# Mutating a minibinder against an archaeal ASCH domain

How can a helical protein cover exposed hydrophobic side chains while accommodating the charged and polar groups beside them? The target, an ASCH domain-containing protein from Archaea, posed this problem with a site where phenylalanine, leucine and isoleucine lay among lysines and arginines, largely on strands. All structures and binding effects described here were predicted by computer, not measured.

Target: MRFDVECVKQCLIEKGKVFTVRSYCLANANVYVDGVGICRRIRGFEVKQKSDLKKFVKLSGFGSVEEWWDKVSEFYGNKRKWLYLVKRL

Starting binder, 90 residues: PLEERLRKILRLLRRFNGRYADIFLEFFEQNPDFASFFLEMFSDAFEAAEEAEEAEEEGKGSKRERKRDKIYTYFDDAKEFFASFEEEEQ

In silico complex, binder last:
Amino acid sequence: MRFDVECVKQCLIEKGKVFTVRSYCLANANVYVDGVGICRRIRGFEVKQKSDLKKFVKLSGFGSVEEWWDKVSEFYGNKRKWLYLVKRL
Amino acid sequence: PLEERLRKILRLLRRFNGRYADIFLEFFEQNPDFASFFLEMFSDAFEAAEEAEEAEEEGKGSKRERKRDKIYTYFDDAKEFFASFEEEEQ
């Protein structure tokens, strides 16, 4: 599982877990993360609007939901997207 | 509606493990805005439970047991997901 946004990857490294958004709908699985090791990827729910992320921002690596949503929109636009928790095993 | 689906999920949880039902009921009481998210996260567990009932009807006992184990895995994952966002709970 790839992390291209440094603040998100640093959250996973420092806190052992991170909330992240992807444009895929994938079942829960163990995944390898470069520089971190084996993690558990847990699918939450479909993200339809910025306010869906508000309660998860503290463990996202971003300083605000606005910053998080700006990055999500940059990568995925209007594509369907899902919130995941990635936890280091 | 949302309420009816939530009652079905809680009924399912009690059939497989009453402690999981109690854990998620307590979480929902503390976080009522997450009812729809809760339902979405358990949609895979519902599908697995329906497949297990179909396999039981077809006499596939070992497939039913594997579907049950998968359901417990989904519930453990969901518990972790919600616990991670509630670290400030106390």

Each mutant was made from the best design so far and compared with it. All mutations were in the binder.

## Aspartate 77 to threonine, phenylalanine 81 to valine, glutamate 88 to phenylalanine

On binder helix 4, Asp77 hydrogen-bonded to target Asn28 and paired with Arg40. Binder Phe81 covered a hydrophobic target patch including Phe19, Ile42, Phe56 and Leu85, while Glu88 grazed target Lys58.

This mutant ranked lower and was dropped. It could not be placed reliably, but the shortened side chain at 81 and the missing charge at 77 were plausible causes.

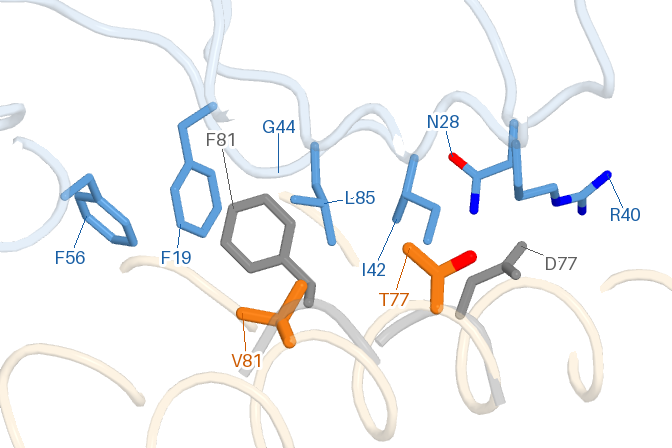
Phenylalanine 81 to valine and aspartate 77 to threonine, overlaid on the earlier pose, with old side chains gray, new ones orange and target residues, including Phe19 and Arg40, blue. The close-ups each come from a single predicted structure, whose polar contacts are dashed; the discussion ignores those that don't recur across predictions.

## Phenylalanine 37 to proline, glutamate 89 to asparagine

Binder Phe37, in helix 3, rested on target Phe45, while Glu89 in helix 4 had no lasting partner.

The pair was predicted to be advantageous and was kept. Pro37 still touched target Phe45, and Asn89 hydrogen-bonded to the backbone of target Lys55. Either that bond or proline's rigidity may have helped.

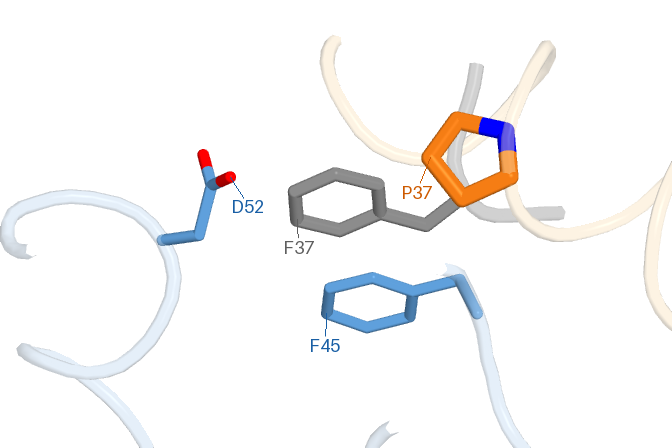
Phenylalanine 37 to proline, with target Phe45 and Asp52.

## Methionine 41 to isoleucine, aspartate 44 to glutamine

In helix 3, Met41 lay against target Gly44, and Asp44 formed a salt bridge with target Arg43.

The mutant ranked higher, and both mutations were carried forward. Ile41 kept methionine's contact. Gln44 packed against target Ala27 and Arg43 and hydrogen-bonded to Asn28, including its backbone. The longer, neutral amide may have repaid the lost salt bridge, though isoleucine could also have contributed.

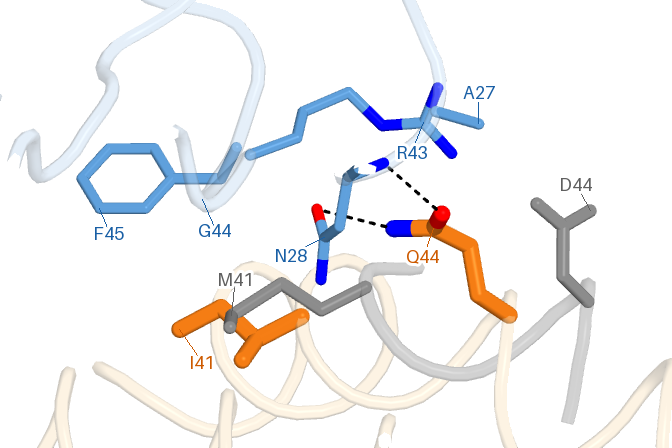
Aspartate 44 to glutamine and methionine 41 to isoleucine, with target Asn28, Arg43 and Gly44.

## Tyrosine 74 to glutamate, phenylalanine 85 to tyrosine

On helix 4, Tyr74 leaned on target Asn28, and Phe85 on target Lys55 and Phe56.

Predicted to be damaging, these mutations were discarded. Glu74 hydrogen-bonded to target Asn28 and Tyr85 kept phenylalanine's partners, so the contacts offered no clear explanation.

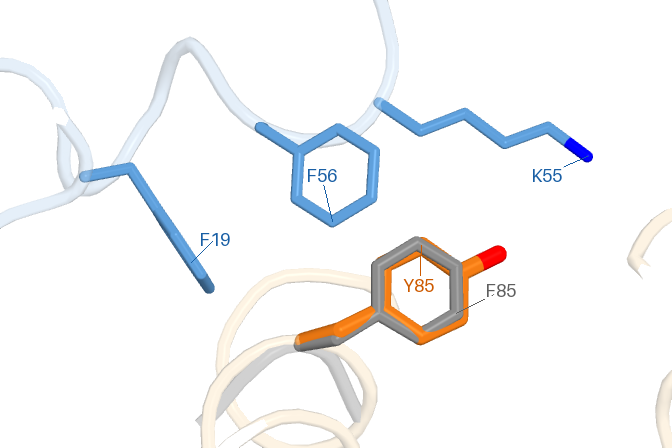
Phenylalanine 85 to tyrosine, with target Phe19, Lys55 and Phe56.

## Glutamate 40 to aspartate, glutamine 44 to glutamate, serine 84 to alanine

Binder Glu40 touched target Phe45 and hydrogen-bonded to the Glu46 backbone. Binder Gln44 bonded to target Asn28, and Ser84, in helix 4, to target Lys17.

The combination ranked lower and was set aside. All those hydrogen bonds disappeared, as did binder Glu80's salt bridge to target Lys17. Glu44 paired with target Arg43, apparently without making up for the losses.

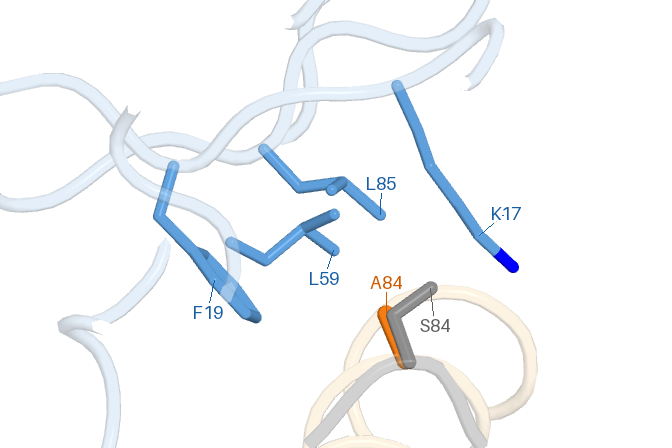
Serine 84 to alanine, with target Lys17, Phe19 and Leu85.

## Phenylalanine 85 to methionine, glutamate 87 to valine

Binder Phe85 sat against target Lys55 and Phe56, and nearby Glu87 formed a salt bridge with target Lys17.

The mutations were predicted to be tolerated, but brought no gain and were not kept. Met85 preserved the packing, whereas Val87 made no lasting contact and binder Asn89 lost its hydrogen bond. Neither polar link seemed essential.

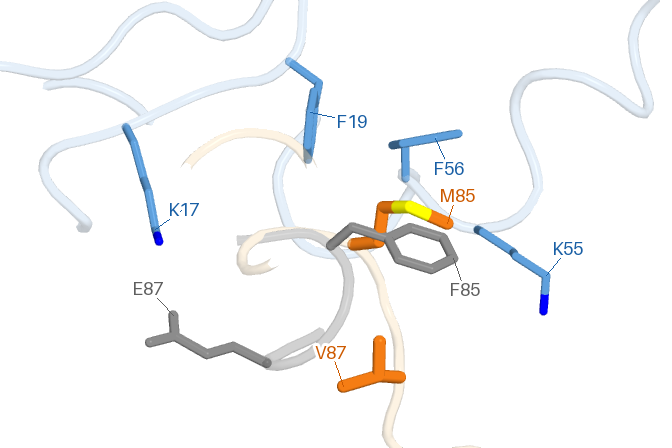
Phenylalanine 85 to methionine and glutamate 87 to valine, with target Lys17, Lys55 and Phe56.

## Glutamate 4 to arginine, glutamine 44 to aspartate

Binder Glu4, in helix 1, lay outside the interface, while Gln44 engaged target Ala27, Asn28 and Arg43.

This pair was predicted to be harmful and was rejected. Arg4 stayed out of contact, and Asp44 made only a salt bridge with target Arg43. Losing the hydrogen bonds to target Asn28 was the likelier cause.

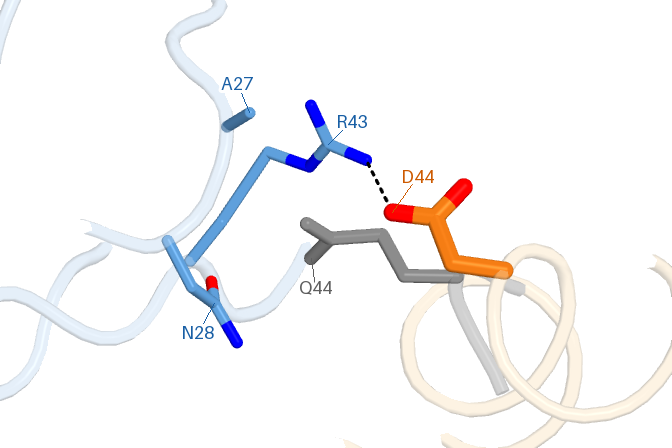
Glutamine 44 to aspartate, with target Ala27, Asn28 and Arg43.

## Tyrosine 74 to glutamate, glutamate 80 to isoleucine, phenylalanine 81 to threonine

Along helix 4, Tyr74 touched target Asn28, Glu80 paired with target Lys17 and Lys87, and the binder's Phe81 covered the hydrophobic patch.

The mutant ranked far lower and was abandoned. Its position on the target was uncertain. Small, polar threonine probably could not replace the ring, and isoleucine could form no salt bridges, but the effects were not separable.

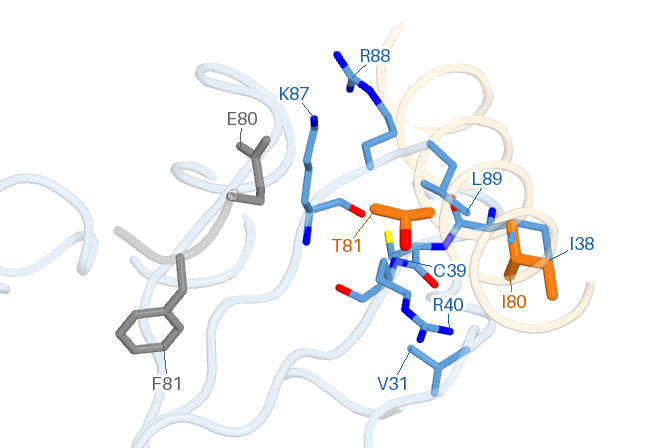
Phenylalanine 81 to threonine and glutamate 80 to isoleucine, overlaid on the earlier pose, with target residues including Arg40 and Lys87.

## Glutamate 40 to leucine, glutamine 44 to isoleucine, glutamate 88 to glutamine

Binder Glu40 and Gln44 hydrogen-bonded to target Glu46 and Asn28, respectively. Binder Glu88 lay against the target loop at Lys58 and Leu59.

Together the mutations were predicted to be damaging, and none was retained. Gln88 gained packing and bonded to the backbone of target Phe56, Val57 and Lys58, but the binder's Leu40 and Ile44 lost steady contact. The losses on helix 3 probably outweighed these gains.

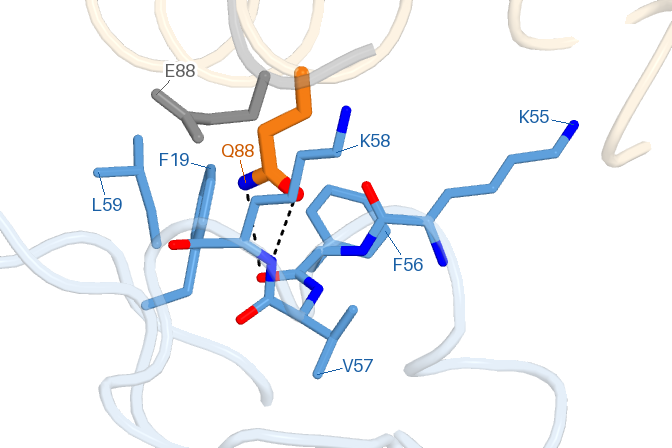
Glutamate 88 to glutamine, with target Phe19 and Lys55 through Leu59.

## Alanine 78 to glutamine

Ala78, in binder helix 4, had no consistent contact with the target.

Its replacement ranked lower, so alanine stayed. Gln78 only brushed target Asn28, Ile42 and Arg43, while binder Glu40 and Gln44 lost contacts. The added bulk may have nudged helix 3 out of position.

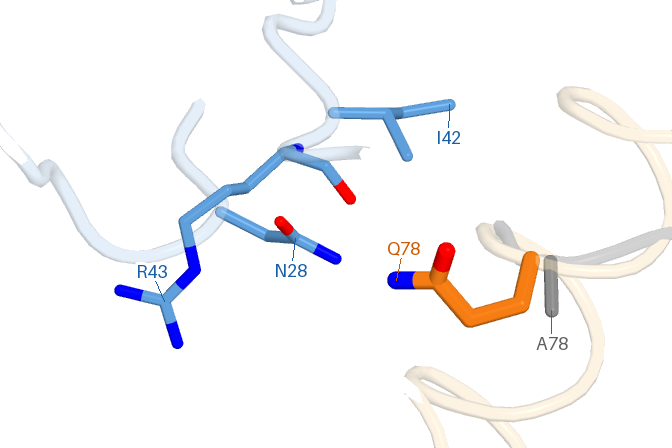
Alanine 78 to glutamine, with target Asn28, Ile42 and Arg43.

## Glutamine 44 to arginine

The amide of binder Gln44 hydrogen-bonded to Asn28 in a target loop.

Arginine was predicted to be harmful and was not adopted. It lost that bonding and placed a positive charge beside target Arg43. Repulsion may have mattered, but since mutants with acids here had also ranked lower, the missing link to target Asn28 was the more general explanation.

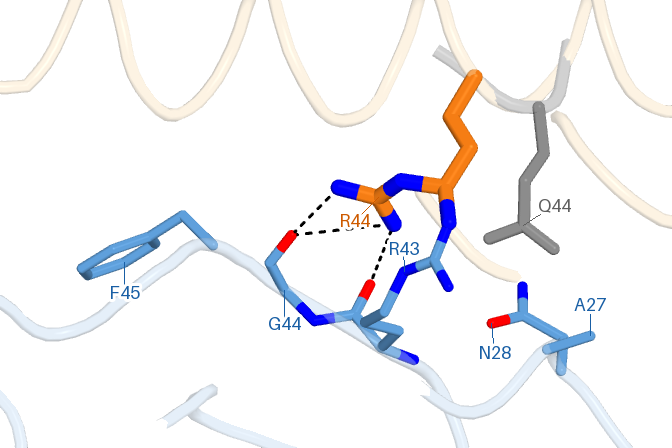
Glutamine 44 to arginine, with target Asn28 and Arg43.

## Isoleucine 41 to tyrosine, serine 43 to glutamine, serine 84 to leucine

Binder Ile41 rested on target Gly44, Ser43 skimmed target Arg43, and Ser84 contacted target Lys17, Phe19 and Leu85.

Ranking far lower, this mutant went no further. No dependable model of the complex emerged. Glycine permits a close approach, so a bulky tyrosine opposite it might have clashed, although either other mutation could have been responsible.

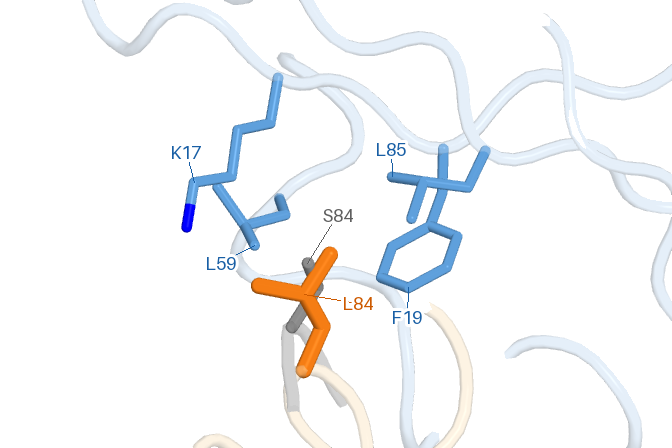
Serine 84 to leucine, with target Lys17, Phe19, Leu59 and Leu85.

## Glutamate 87 to tyrosine

Near the end of helix 4, Glu87 paired with target Lys17.

Tyrosine was predicted to be harmless but no better, so glutamate remained. Tyr87 found no stable partner, again suggesting that this salt bridge added little, as is common for charge pairs exposed to water.

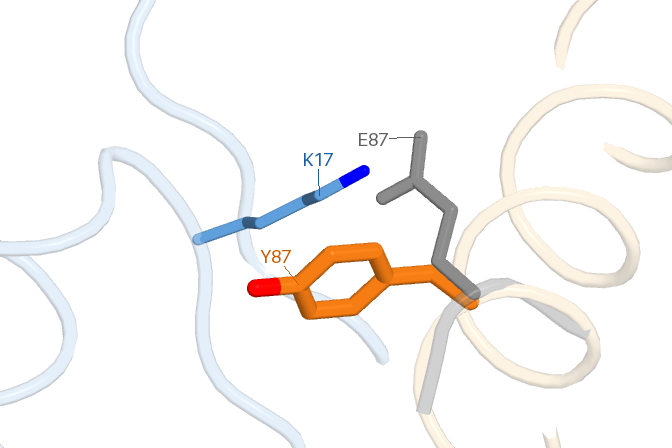
Glutamate 87 to tyrosine, with target Lys17.

## Phenylalanine 81 to lysine

The ring of binder Phe81 touched target Phe19, Ile42, Gly44, Phe56, Leu83 and Leu85.

This mutation alone was predicted to be severely damaging and was rejected. The mutant had no reliable placement, probably because lysine both removed the ring's broad packing and brought a charge to a nonpolar surface.

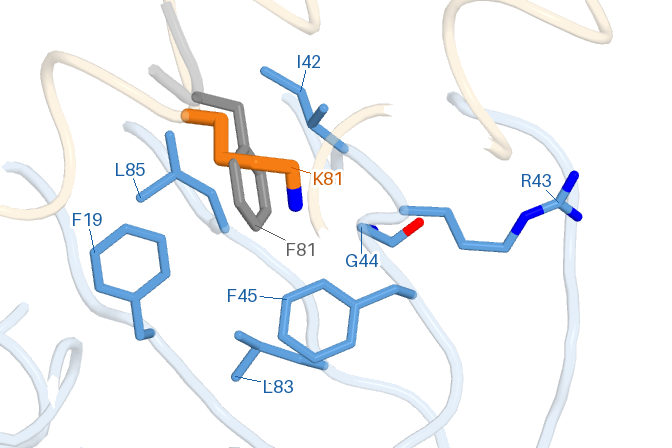
Phenylalanine 81 to lysine, overlaid on the earlier pose, with target Phe19, Ile42, Leu83 and Leu85.

## Glutamate 88 to isoleucine

Binder Glu88 lay against target Lys58 and Leu59 without forming a salt bridge.

Isoleucine ranked higher and joined the best design so far. It kept those partners and reached target Phe19 and Phe56, probably extending the hydrophobic contact along helix 4. Elsewhere, binder Ser43 gained a hydrogen bond to target Arg43.

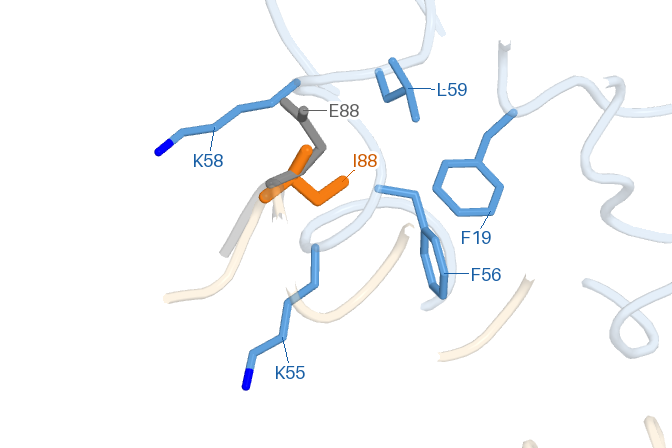
Glutamate 88 to isoleucine, with target Phe19, Phe56, Lys58 and Leu59.

## Phenylalanine 16 to tyrosine, aspartate 76 to glutamate, serine 84 to isoleucine

Binder Phe16 in helix 1 and Asp76 in helix 4 lay outside the interface. Ser84 hydrogen-bonded to target Lys17 and touched target Phe19 and Leu85.

The set was predicted to be helpful and was carried forward. Ile84 kept serine's neighbors without the hydrogen bond, and binder Glu80 lost its salt bridge to target Lys17. Since Tyr16 and Glu76 made no steady contact, better nonpolar burial at 84 was plausible, though unproven. The earlier leucine there differed in both shape and accompanying mutations.

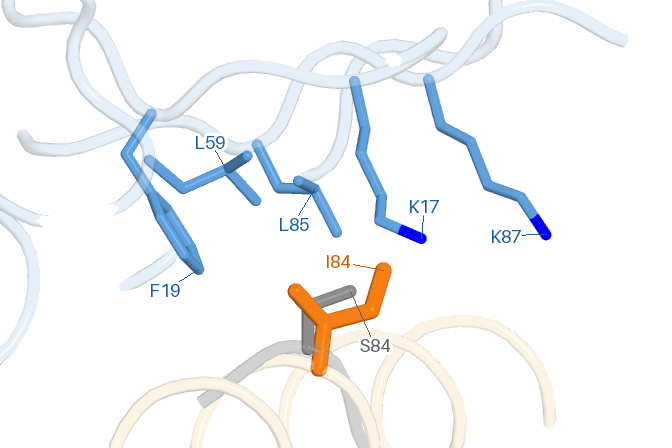
Serine 84 to isoleucine, with target Lys17, Phe19 and Leu85.

## Glutamate 40 to aspartate

From helix 3, Glu40 touched target Phe45 and hydrogen-bonded to the backbone of target Glu46.

The shorter acid ranked about level and was not kept. Asp40 retained the packing but lost the hydrogen bond, suggesting that the bond was dispensable and that the earlier mutant containing Asp40 had suffered mainly from its other mutations.

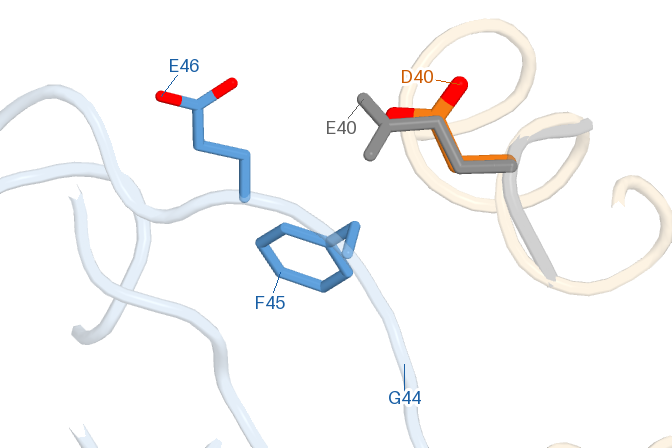
Glutamate 40 to aspartate, with target Gly44, Phe45 and Glu46.

## The final design and what the predictions favored

The best design overall arose when Tyr16, Glu76 and Ile84 joined Pro37, Ile41, Gln44, Ile88 and Asn89. It ranked far higher than the start, and its interface was predicted with confidence.

Final binder: PLEERLRKILRLLRRYNGRYADIFLEFFEQNPDFASPFLEIFSQAFEAAEEAEEAEEEGKGSKRERKRDKIYTYFEDAKEFFAIFEEINQ

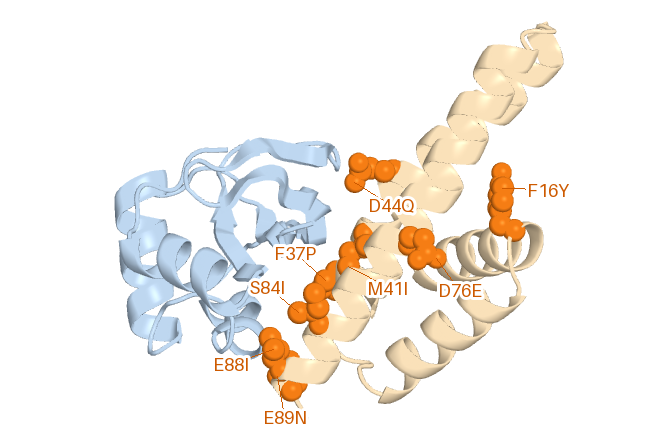
The final complex, with the target pale blue, the binder pale orange and side chains that differ from the start as orange spheres.

The predictions favored a hydrophobic stripe along binder helix 4, covering the target surface around Phe19, Phe56 and Leu85. It comprised phenylalanine at 81, isoleucine at 88 and probably at 84, and a nonpolar side chain such as phenylalanine or methionine at 85. Beside it, binder Asp77 and Glu80 paired with target Arg40 and Lys87, although neither acid was tested alone. On helix 3, the preferred arrangement was a neutral glutamine at 44 reaching target Asn28, with nonpolar residues at 37 and 41 against target Phe45 and Gly44.

Binder positions 40 and 87 allowed some variation. The predictions argued against lysine at 81, charged replacements at 44 and glutamine's bulk at 78. Less certainly, because other mutations came with them, they also disfavored small side chains at 81, isoleucine at 44 and tyrosine at 41.